The target is a phage head-tail adaptor from Sphingomonas, or possibly one domain of it. The site combines strands, loops and a short helical stretch, and the binder is an antibody Fv.

Target sequence: MSRPGELSGRLRERIAILRRDEARDALGGADGGWHPMGDAWAAIEPAGTGAPVAGEAIRARPRWRMTVRAGAGLMPGDRIRWRGAVLRVRQATADPRLPDRILAEAEEEP

Starting design: VH: EVKLQESGGGLVQPGGSLKLSCATSGFTFSKYEMYWVRQTPEKRLEWVAYINPSGTLTYYPDTVKGRFTISRDNAKNTLYLQMSRLKSEDTAMYYCARFVIRMLALYWGQGTTVTVSS VL: DIVLTQSPSSLSASLGDTITITCHASQNSSYRYSWYQQKPGNIPKLLIYKTSNLHTGVPSRFSGSGSGTGFTLTISSLQPEDIATYYCQQYNNSRLTFGGGTKLEIK

Co-folded model of the target and the binder:
Amino acid sequence: MSRPGELSGRLRERIAILRRDEARDALGGADGGWHPMGDAWAAIEPAGTGAPVAGEAIRARPRWRMTVRAGAGLMPGDRIRWRGAVLRVRQATADPRLPDRILAEAEEEP
Amino acid sequence: EVKLQESGGGLVQPGGSLKLSCATSGFTFSKYEMYWVRQTPEKRLEWVAYINPSGTLTYYPDTVKGRFTISRDNAKNTLYLQMSRLKSEDTAMYYCARFVIRMLALYWGQGTTVTVSS
Amino acid sequence: DIVLTQSPSSLSASLGDTITITCHASQNSSYRYSWYQQKPGNIPKLLIYKTSNLHTGVPSRFSGSGSGTGFTLTISSLQPEDIATYYCQQYNNSRLTFGGGTKLEIK
């Protein structure tokens, strides 16, 4: 486990962060309403495929645990492009003991 | 129709505290990322706080980190800035600002003046 | 942090002139830029977003452009109401950086 001061050495993956524009549906484009918020370096680890929750289909999608610097501003609902995959951020939290980073979980989009 | 109205500014001594409010109307407040941005007497602009729509993620520049706290009450459509351990360098006009994703830009409030002097 | 260097810091021009204000990013200039106008005694108002898009209601004599590390605001056919301070802004992942401002005066 890396120490708090070792975050820089773990941020080796490049991601693009996209966020939905509120006016997107009024203009009719499926992916035209996603706006690039910026690129960031991330630490990315497998988080398994997740067990289905009650009411979900039995399709497991790859899940990923991500760490970015706090200034990346990653939020739930964001889309991530990474190595040709598109992920959706399901959770993003700030650990008060490690305020320099955001911890996120993301799931591959269908 | 979009309104952002700040209040709570005033004169305060160094080391003091002050809480700013921003009443909003004309848009669905709970859907928007919000900022506080200040304008110094030298007319320079700098952001001082960020908050996401749900209020669960906040972010500050190093100049105010640990001293300023942004918060929001989505039921009251109100944004707040709690300022503590104020310094003379914090003297500025403070703006509440709505971030607009499709523009990557701000809509500005009316501003409230904070003066920190002995 | 990215530093935005805005020039000139002040400018005096005649009615009808065309002027250019520049904003230079210190590094990583791939991010989106905006321009704001602040008339004396007023709040900042958006002019240009995403480098070159004219905001609704802004006269067409205003335009924005840029590539690489350099971004410009051009005002043609200067009018008396253009007396203001102009600011560029860069957005990057929740971080906002502002230029130092350009005070425009008209002779």

Numbering runs sequentially along each chain. Every verdict on binding, like every structure behind it, is computed rather than measured. Each candidate is built from the best design so far, the incumbent, and compared with it.

## Candidate 1

Does heavy-chain p.Pro53Ile/light-chain p.Ser94Phe favour binding or disfavour it?

Prediction: Strongly disfavours it. Heavy-chain Pro53 rests against target Met75, and light-chain Ser94 grazes target Gly71, Ala72 and Gly73. Larger side chains may crowd these spots, but no reliable complex emerges to show whether either does.

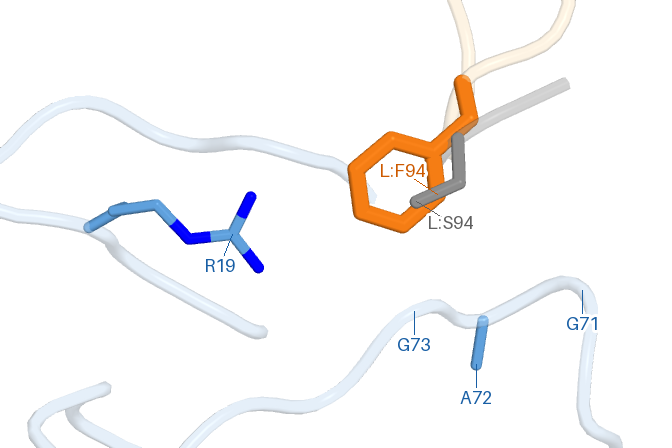
Light-chain p.Ser94Phe, with the old side chain gray, the new one orange, and target residues including Gly71, Ala72 and Gly73 blue. The close-ups each come from a single predicted structure, whose polar contacts are dashed; the text follows the consensus of the predictions, so the two can differ.

## Candidate 2

Is the interaction likely to be reinforced by heavy-chain p.Tyr59Arg/light-chain p.Lys50Leu?

Prediction: No, likely undermined severely. Heavy-chain Tyr59 lies against target Ala70 and Gly71, while light-chain Lys50 hydrogen-bonds to target His35. A leucine side chain cannot make that bond, though with the candidate's placement uncertain, either swap could be responsible.

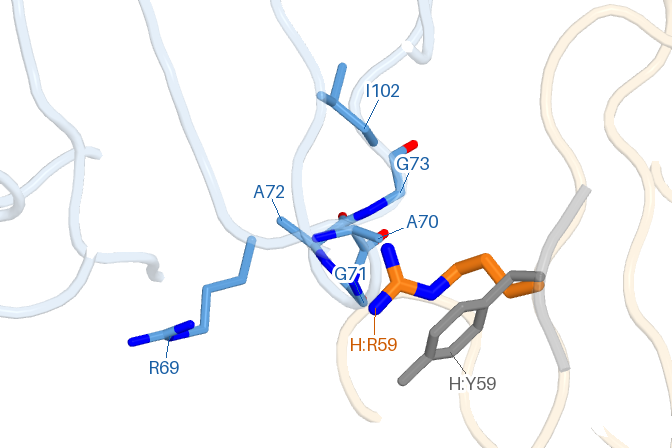
Heavy-chain p.Tyr59Arg, overlaid on the incumbent's pose, near target Arg69, Ala70 and Gly71.

## Candidate 3

Is it true that heavy-chain p.Ile101Lys would leave binding unaffected?

Prediction: No, binding would drop sharply. Ile101, in CDR-H3, nestles against target Arg19, Asp21 and His35, whereas lysine yields no dependable arrangement. Despite its charges, this patch seems to prefer a compact, branched, nonpolar partner.

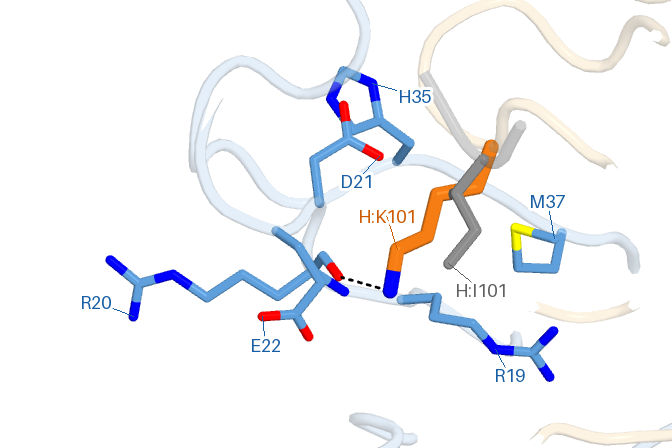
Heavy-chain p.Ile101Lys beside target Arg19, Asp21 and His35.

## Candidate 4

Does heavy-chain p.Tyr59Asn favour binding or disfavour it?

Prediction: Favours it, giving a new incumbent. In CDR-H2, tyrosine covers target Ala70 and Gly71, while asparagine only brushes Gly71. Elsewhere, heavy-chain Tyr32 gains a hydrogen bond to target Asp25, and heavy-chain Leu57 and Arg102 leave target Thr93 and Asp21, respectively. The local contacts do not explain the gain; the binder may settle differently.

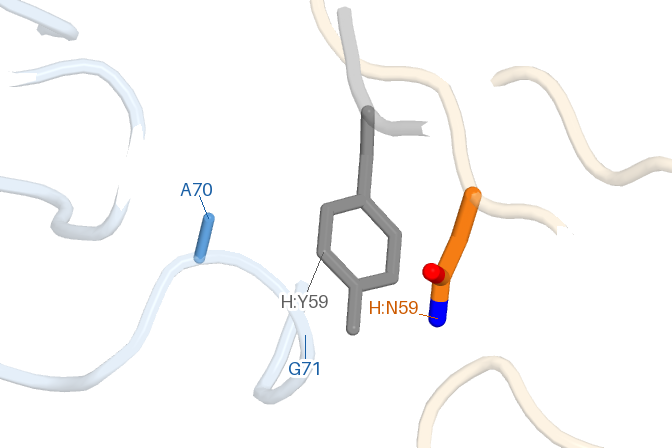
Heavy-chain p.Tyr59Asn beside target Ala70 and Gly71.

## Candidate 5

Is light-chain p.Ser94Val likely to reinforce the interaction?

Prediction: No, it is likely left as is. This CDR-L3 position trades a hydrogen bond to the backbone of target Gly71 for packing against it. Heavy-chain Arg102 regains target Asp21, while heavy-chain Phe27 loses target Asp25. The exchanges apparently cancel, and serine stays.

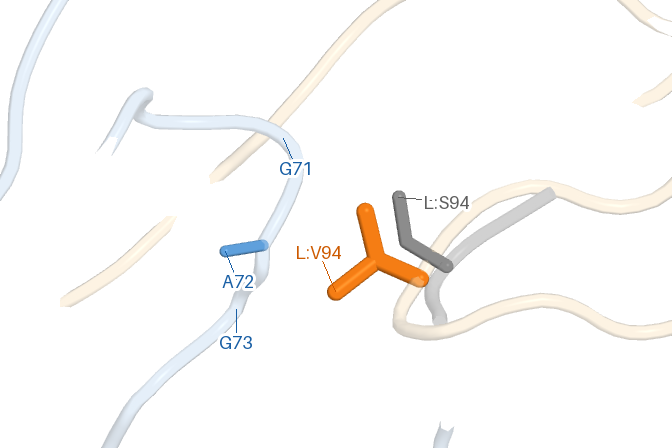
Light-chain p.Ser94Val near target Gly71, Ala72 and Gly73.

## Candidate 6

Is it true that heavy-chain p.Glu33Asp/light-chain p.Asn93Leu would leave binding unaffected?

Prediction: No, binding would drop steeply. Heavy-chain Glu33 forms a salt bridge with target Arg19, and light-chain Asn93 hydrogen-bonds to the target backbone at Met37 and Asp39. Aspartate shortens the acid's reach and leucine removes a polar amide, but there is no trustworthy complex to inspect.

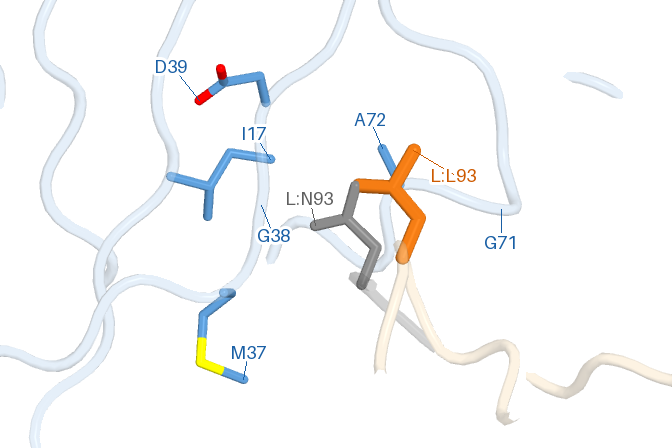
Light-chain p.Asn93Leu, overlaid on the incumbent's pose, near target Met37, Gly38 and Asp39.

## Candidate 7

Does heavy-chain p.Ile101Pro/light-chain p.Arg32Val favour binding or disfavour it?

Prediction: Heavily disfavours it. Proline keeps target Asp21 but loses Arg19 and His35, and valine gives up arginine's contact with target Met37. Light-chain Tyr31 picks up target Gly38 and Asp39, seemingly too little to offset the combined losses.

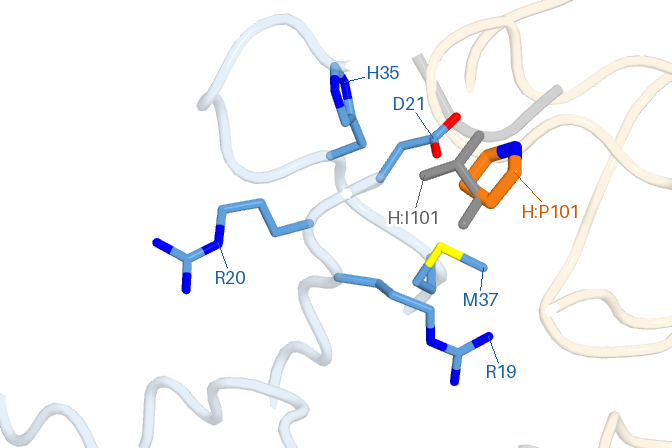
Heavy-chain p.Ile101Pro with target Arg19, Asp21 and His35.

## Candidate 8

Is the interaction likely to be reinforced by light-chain p.Asn93Leu alone?

Prediction: No, likely left as is, so the incumbent stands. Leucine keeps the backbone-to-backbone bond with target Met37 and loses the bond to Asp39, but adds nonpolar contact with target Ile17 and Ala40. This even trade implicates heavy-chain p.Glu33Asp in candidate 6, perhaps because aspartate cannot reach target Arg19.

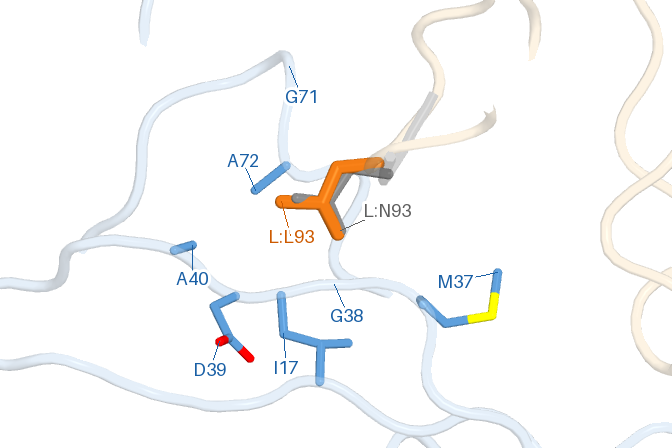
Light-chain p.Asn93Leu among target Ile17, Met37, Asp39 and Ala40.

## Candidate 9

Would heavy-chain p.Arg98Gln/p.Ile101Ser leave binding unaffected?

Prediction: No, binding would fall greatly. Glutamine lacks the charge that pairs Arg98 with target Asp25, and serine offers target Arg19, Asp21 and His35 much less surface than isoleucine. Either loss could matter, and the binder cannot be placed with confidence.

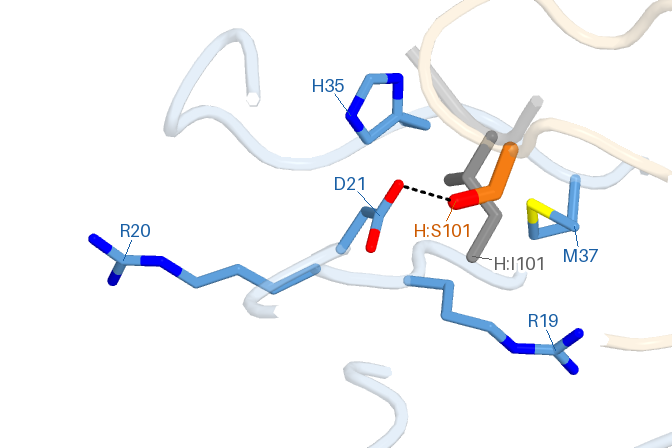
Heavy-chain p.Ile101Ser near target Arg19, Asp21 and His35.

## Candidate 10

Does heavy-chain p.Tyr32Arg/light-chain p.Ser94Val favour binding or disfavour it?

Prediction: Favours it, and both swaps carry forward. In CDR-H1, Tyr32 touches target Ala23 and hydrogen-bonds to Asp25. Arginine keeps the Ala23 contact, bonds to its backbone and forms salt bridges with target Asp21 and Asp25. Valine gives up serine's hydrogen bond and merely skims target Gly71 to Gly73. Since it is neutral alone, the gain probably comes from bringing positive charge to this acidic loop.

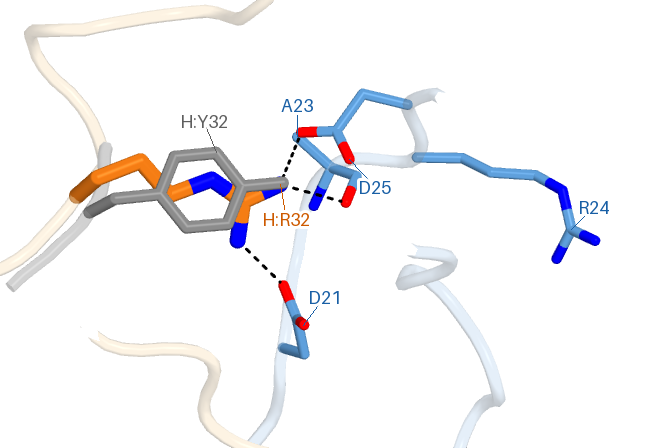
Heavy-chain p.Tyr32Arg beside target Asp21, Ala23 and Asp25.

## Candidate 11

Is heavy-chain p.Phe27His/p.Ile101Trp likely to reinforce the interaction?

Prediction: No, it is likely undermined badly. Heavy-chain Phe27 leans on target Asp25, and Ile101 on target Arg19, Asp21 and His35. Tryptophan may be too bulky, but without a credible complex, the more polar histidine cannot be cleared of blame.

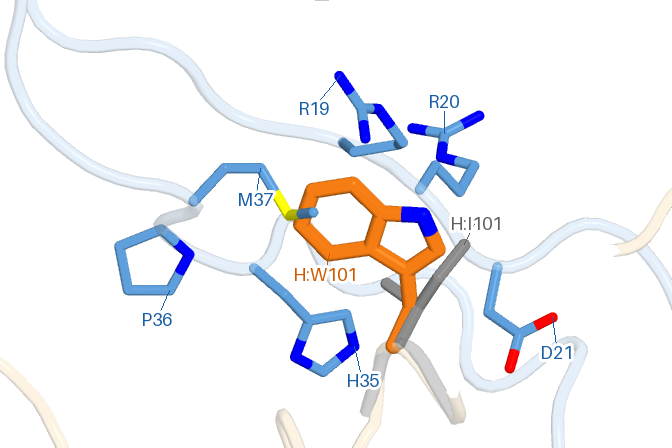
Heavy-chain p.Ile101Trp, overlaid on the incumbent's pose, near target Arg19, Asp21 and His35.

## Candidate 12

Is it true that light-chain p.Arg32Tyr would leave binding unaffected?

Prediction: Yes, essentially unaffected. Tyrosine meets target Pro36 in place of Met37, and heavy-chain Leu104 also slips off Met37. This CDR-L1 position appears to accept either large side chain, and arginine stays.

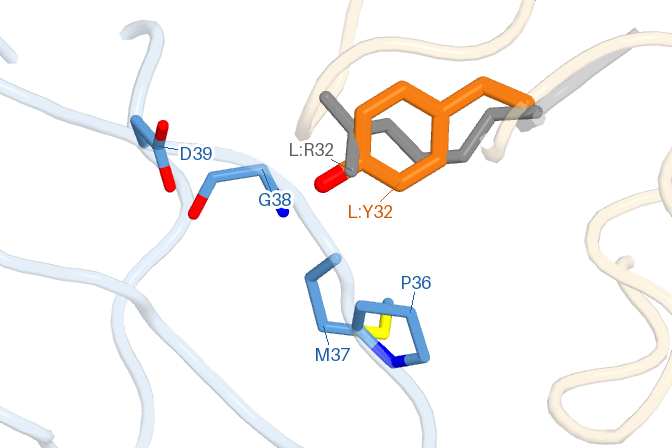
Light-chain p.Arg32Tyr beside target Pro36 and Met37.

## Candidate 13

Does heavy-chain p.Pro53Tyr/light-chain p.Asn93His favour binding or disfavour it?

Prediction: Strongly disfavours it. Aromatic rings replace the proline against target Met75 and the asparagine along target Met37 to Asp39, and the new contacts are uncertain. As in candidate 1, crowding at heavy-chain position 53 is plausible, but neither candidate isolates it.

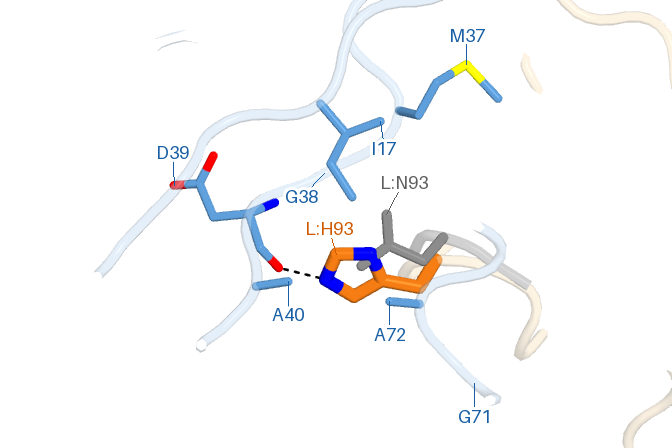
Light-chain p.Asn93His near target Met37, Gly38 and Asp39.

## Candidate 14

Is the interaction likely to be reinforced by heavy-chain p.Leu57Gln?

Prediction: No, likely left as is. In CDR-H2, leucine's packing against target Gly73 and Ile102 gives way to a hydrogen bond with the backbone of target Leu74, while heavy-chain Leu104 loses target Met37. The polar contact seems only to compensate, and leucine remains.

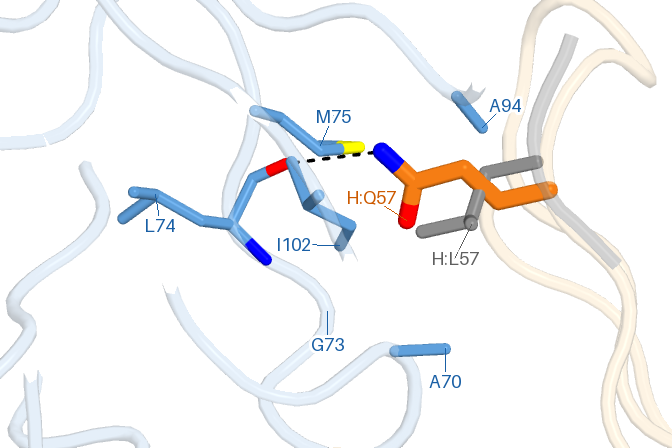
Heavy-chain p.Leu57Gln among target Gly73, Leu74 and Ile102.

## Candidate 15

Is it true that heavy-chain p.Asn59Tyr/light-chain p.Asn93Leu would leave binding unaffected?

Prediction: No, binding would rise, and both swaps join the incumbent. The restored tyrosine presses on target Ala70 and Gly71, which asparagine hardly reaches. Leucine exchanges hydrogen bonds to the target backbone for packing on Met37, Gly38 and Ala72, while light-chain Arg32 leaves Met37. Leucine is neutral in candidate 8 and removing tyrosine helps in candidate 4, so the benefit seems to depend on the pairing or on the swaps adopted since.

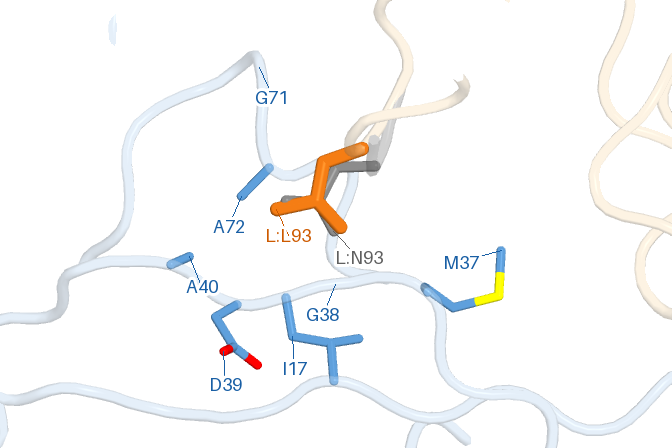
Light-chain p.Asn93Leu beside target Met37, Gly38 and Ala72.

## Candidate 16

Does heavy-chain p.Ile101Tyr favour binding or disfavour it?

Prediction: Greatly disfavours it. Tyrosine retains target Arg19, Asp21 and His35 and even adds Met37. However, hydrogen bonds disappear between heavy-chain Arg102 and the target Leu27 backbone, and between light-chain Lys50 and target His35. The larger ring probably gains its contact at its neighbours' expense.

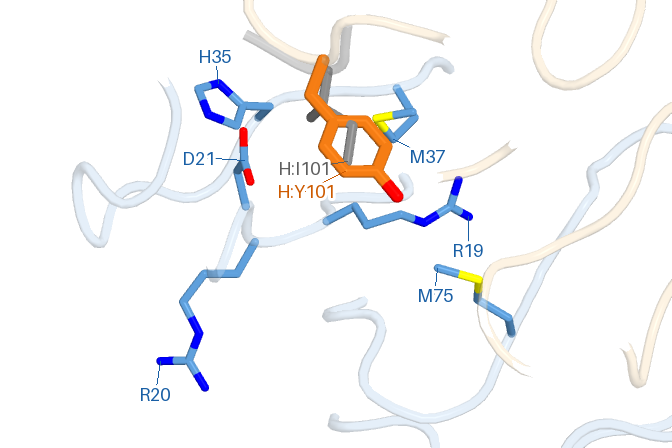
Heavy-chain p.Ile101Tyr with target Arg19, Asp21, His35 and Met37.

## Candidate 17

Is heavy-chain p.Tyr59Asn/p.Tyr107Leu likely to reinforce the interaction?

Prediction: No, it is likely undermined. Asparagine reduces tyrosine's contact with target Ala70 and Gly71 to a light touch. Leucine, like the tyrosine it replaces, meets target Leu27, but heavy-chain Arg98 no longer does. Thinner packing at either spot could explain the decline.

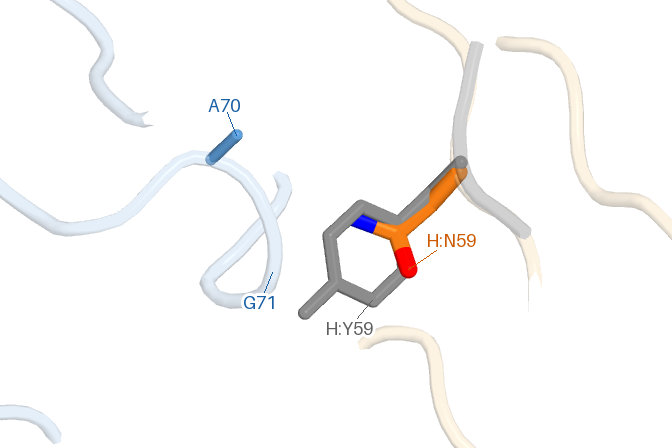
Heavy-chain p.Tyr59Asn near target Ala70 and Gly71.

## What the target wants

Candidate 15 is the best design, with predicted binding far better than the start. It carries heavy-chain p.Tyr32Arg and light-chain p.Asn93Leu/p.Ser94Val.

Final design: VH: EVKLQESGGGLVQPGGSLKLSCATSGFTFSKREMYWVRQTPEKRLEWVAYINPSGTLTYYPDTVKGRFTISRDNAKNTLYLQMSRLKSEDTAMYYCARFVIRMLALYWGQGTTVTVSS VL: DIVLTQSPSSLSASLGDTITITCHASQNSSYRYSWYQQKPGNIPKLLIYKTSNLHTGVPSRFSGSGSGTGFTLTISSLQPEDIATYYCQQYNLVRLTFGGGTKLEIK

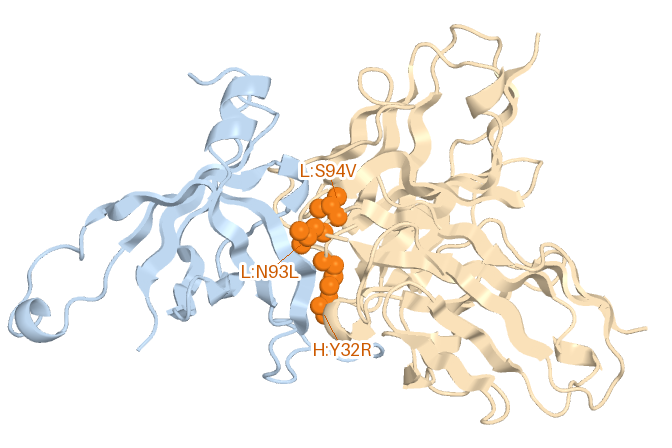
The final complex, with the target pale blue, the binder pale orange and side chains that differ from the start as orange spheres.

The predictions favour complementary charges: heavy-chain Arg32 facing target Asp21 and Asp25, supported by heavy-chain Arg98, and the full reach of heavy-chain Glu33 toward target Arg19. At heavy-chain position 101, they favour a compact, branched isoleucine against target Arg19, Asp21 and His35.

Nonpolar packing supplies much of the remaining modelled interface. Heavy-chain Phe99 and Leu104 and light-chain Tyr91 and Leu93 surround target Met37, and heavy-chain Tyr59, preferred here together with Leu93, covers target Ala70 and Gly71. Heavy-chain position 57 and light-chain positions 32 and 94 allow some variation.

The predictions argue against lysine or an aromatic ring at heavy-chain position 101, and against shortening heavy-chain Glu33. On evidence from paired swaps only, they also discourage proline or serine at heavy-chain position 101 and replacing heavy-chain Pro53, heavy-chain Arg98 or light-chain Lys50.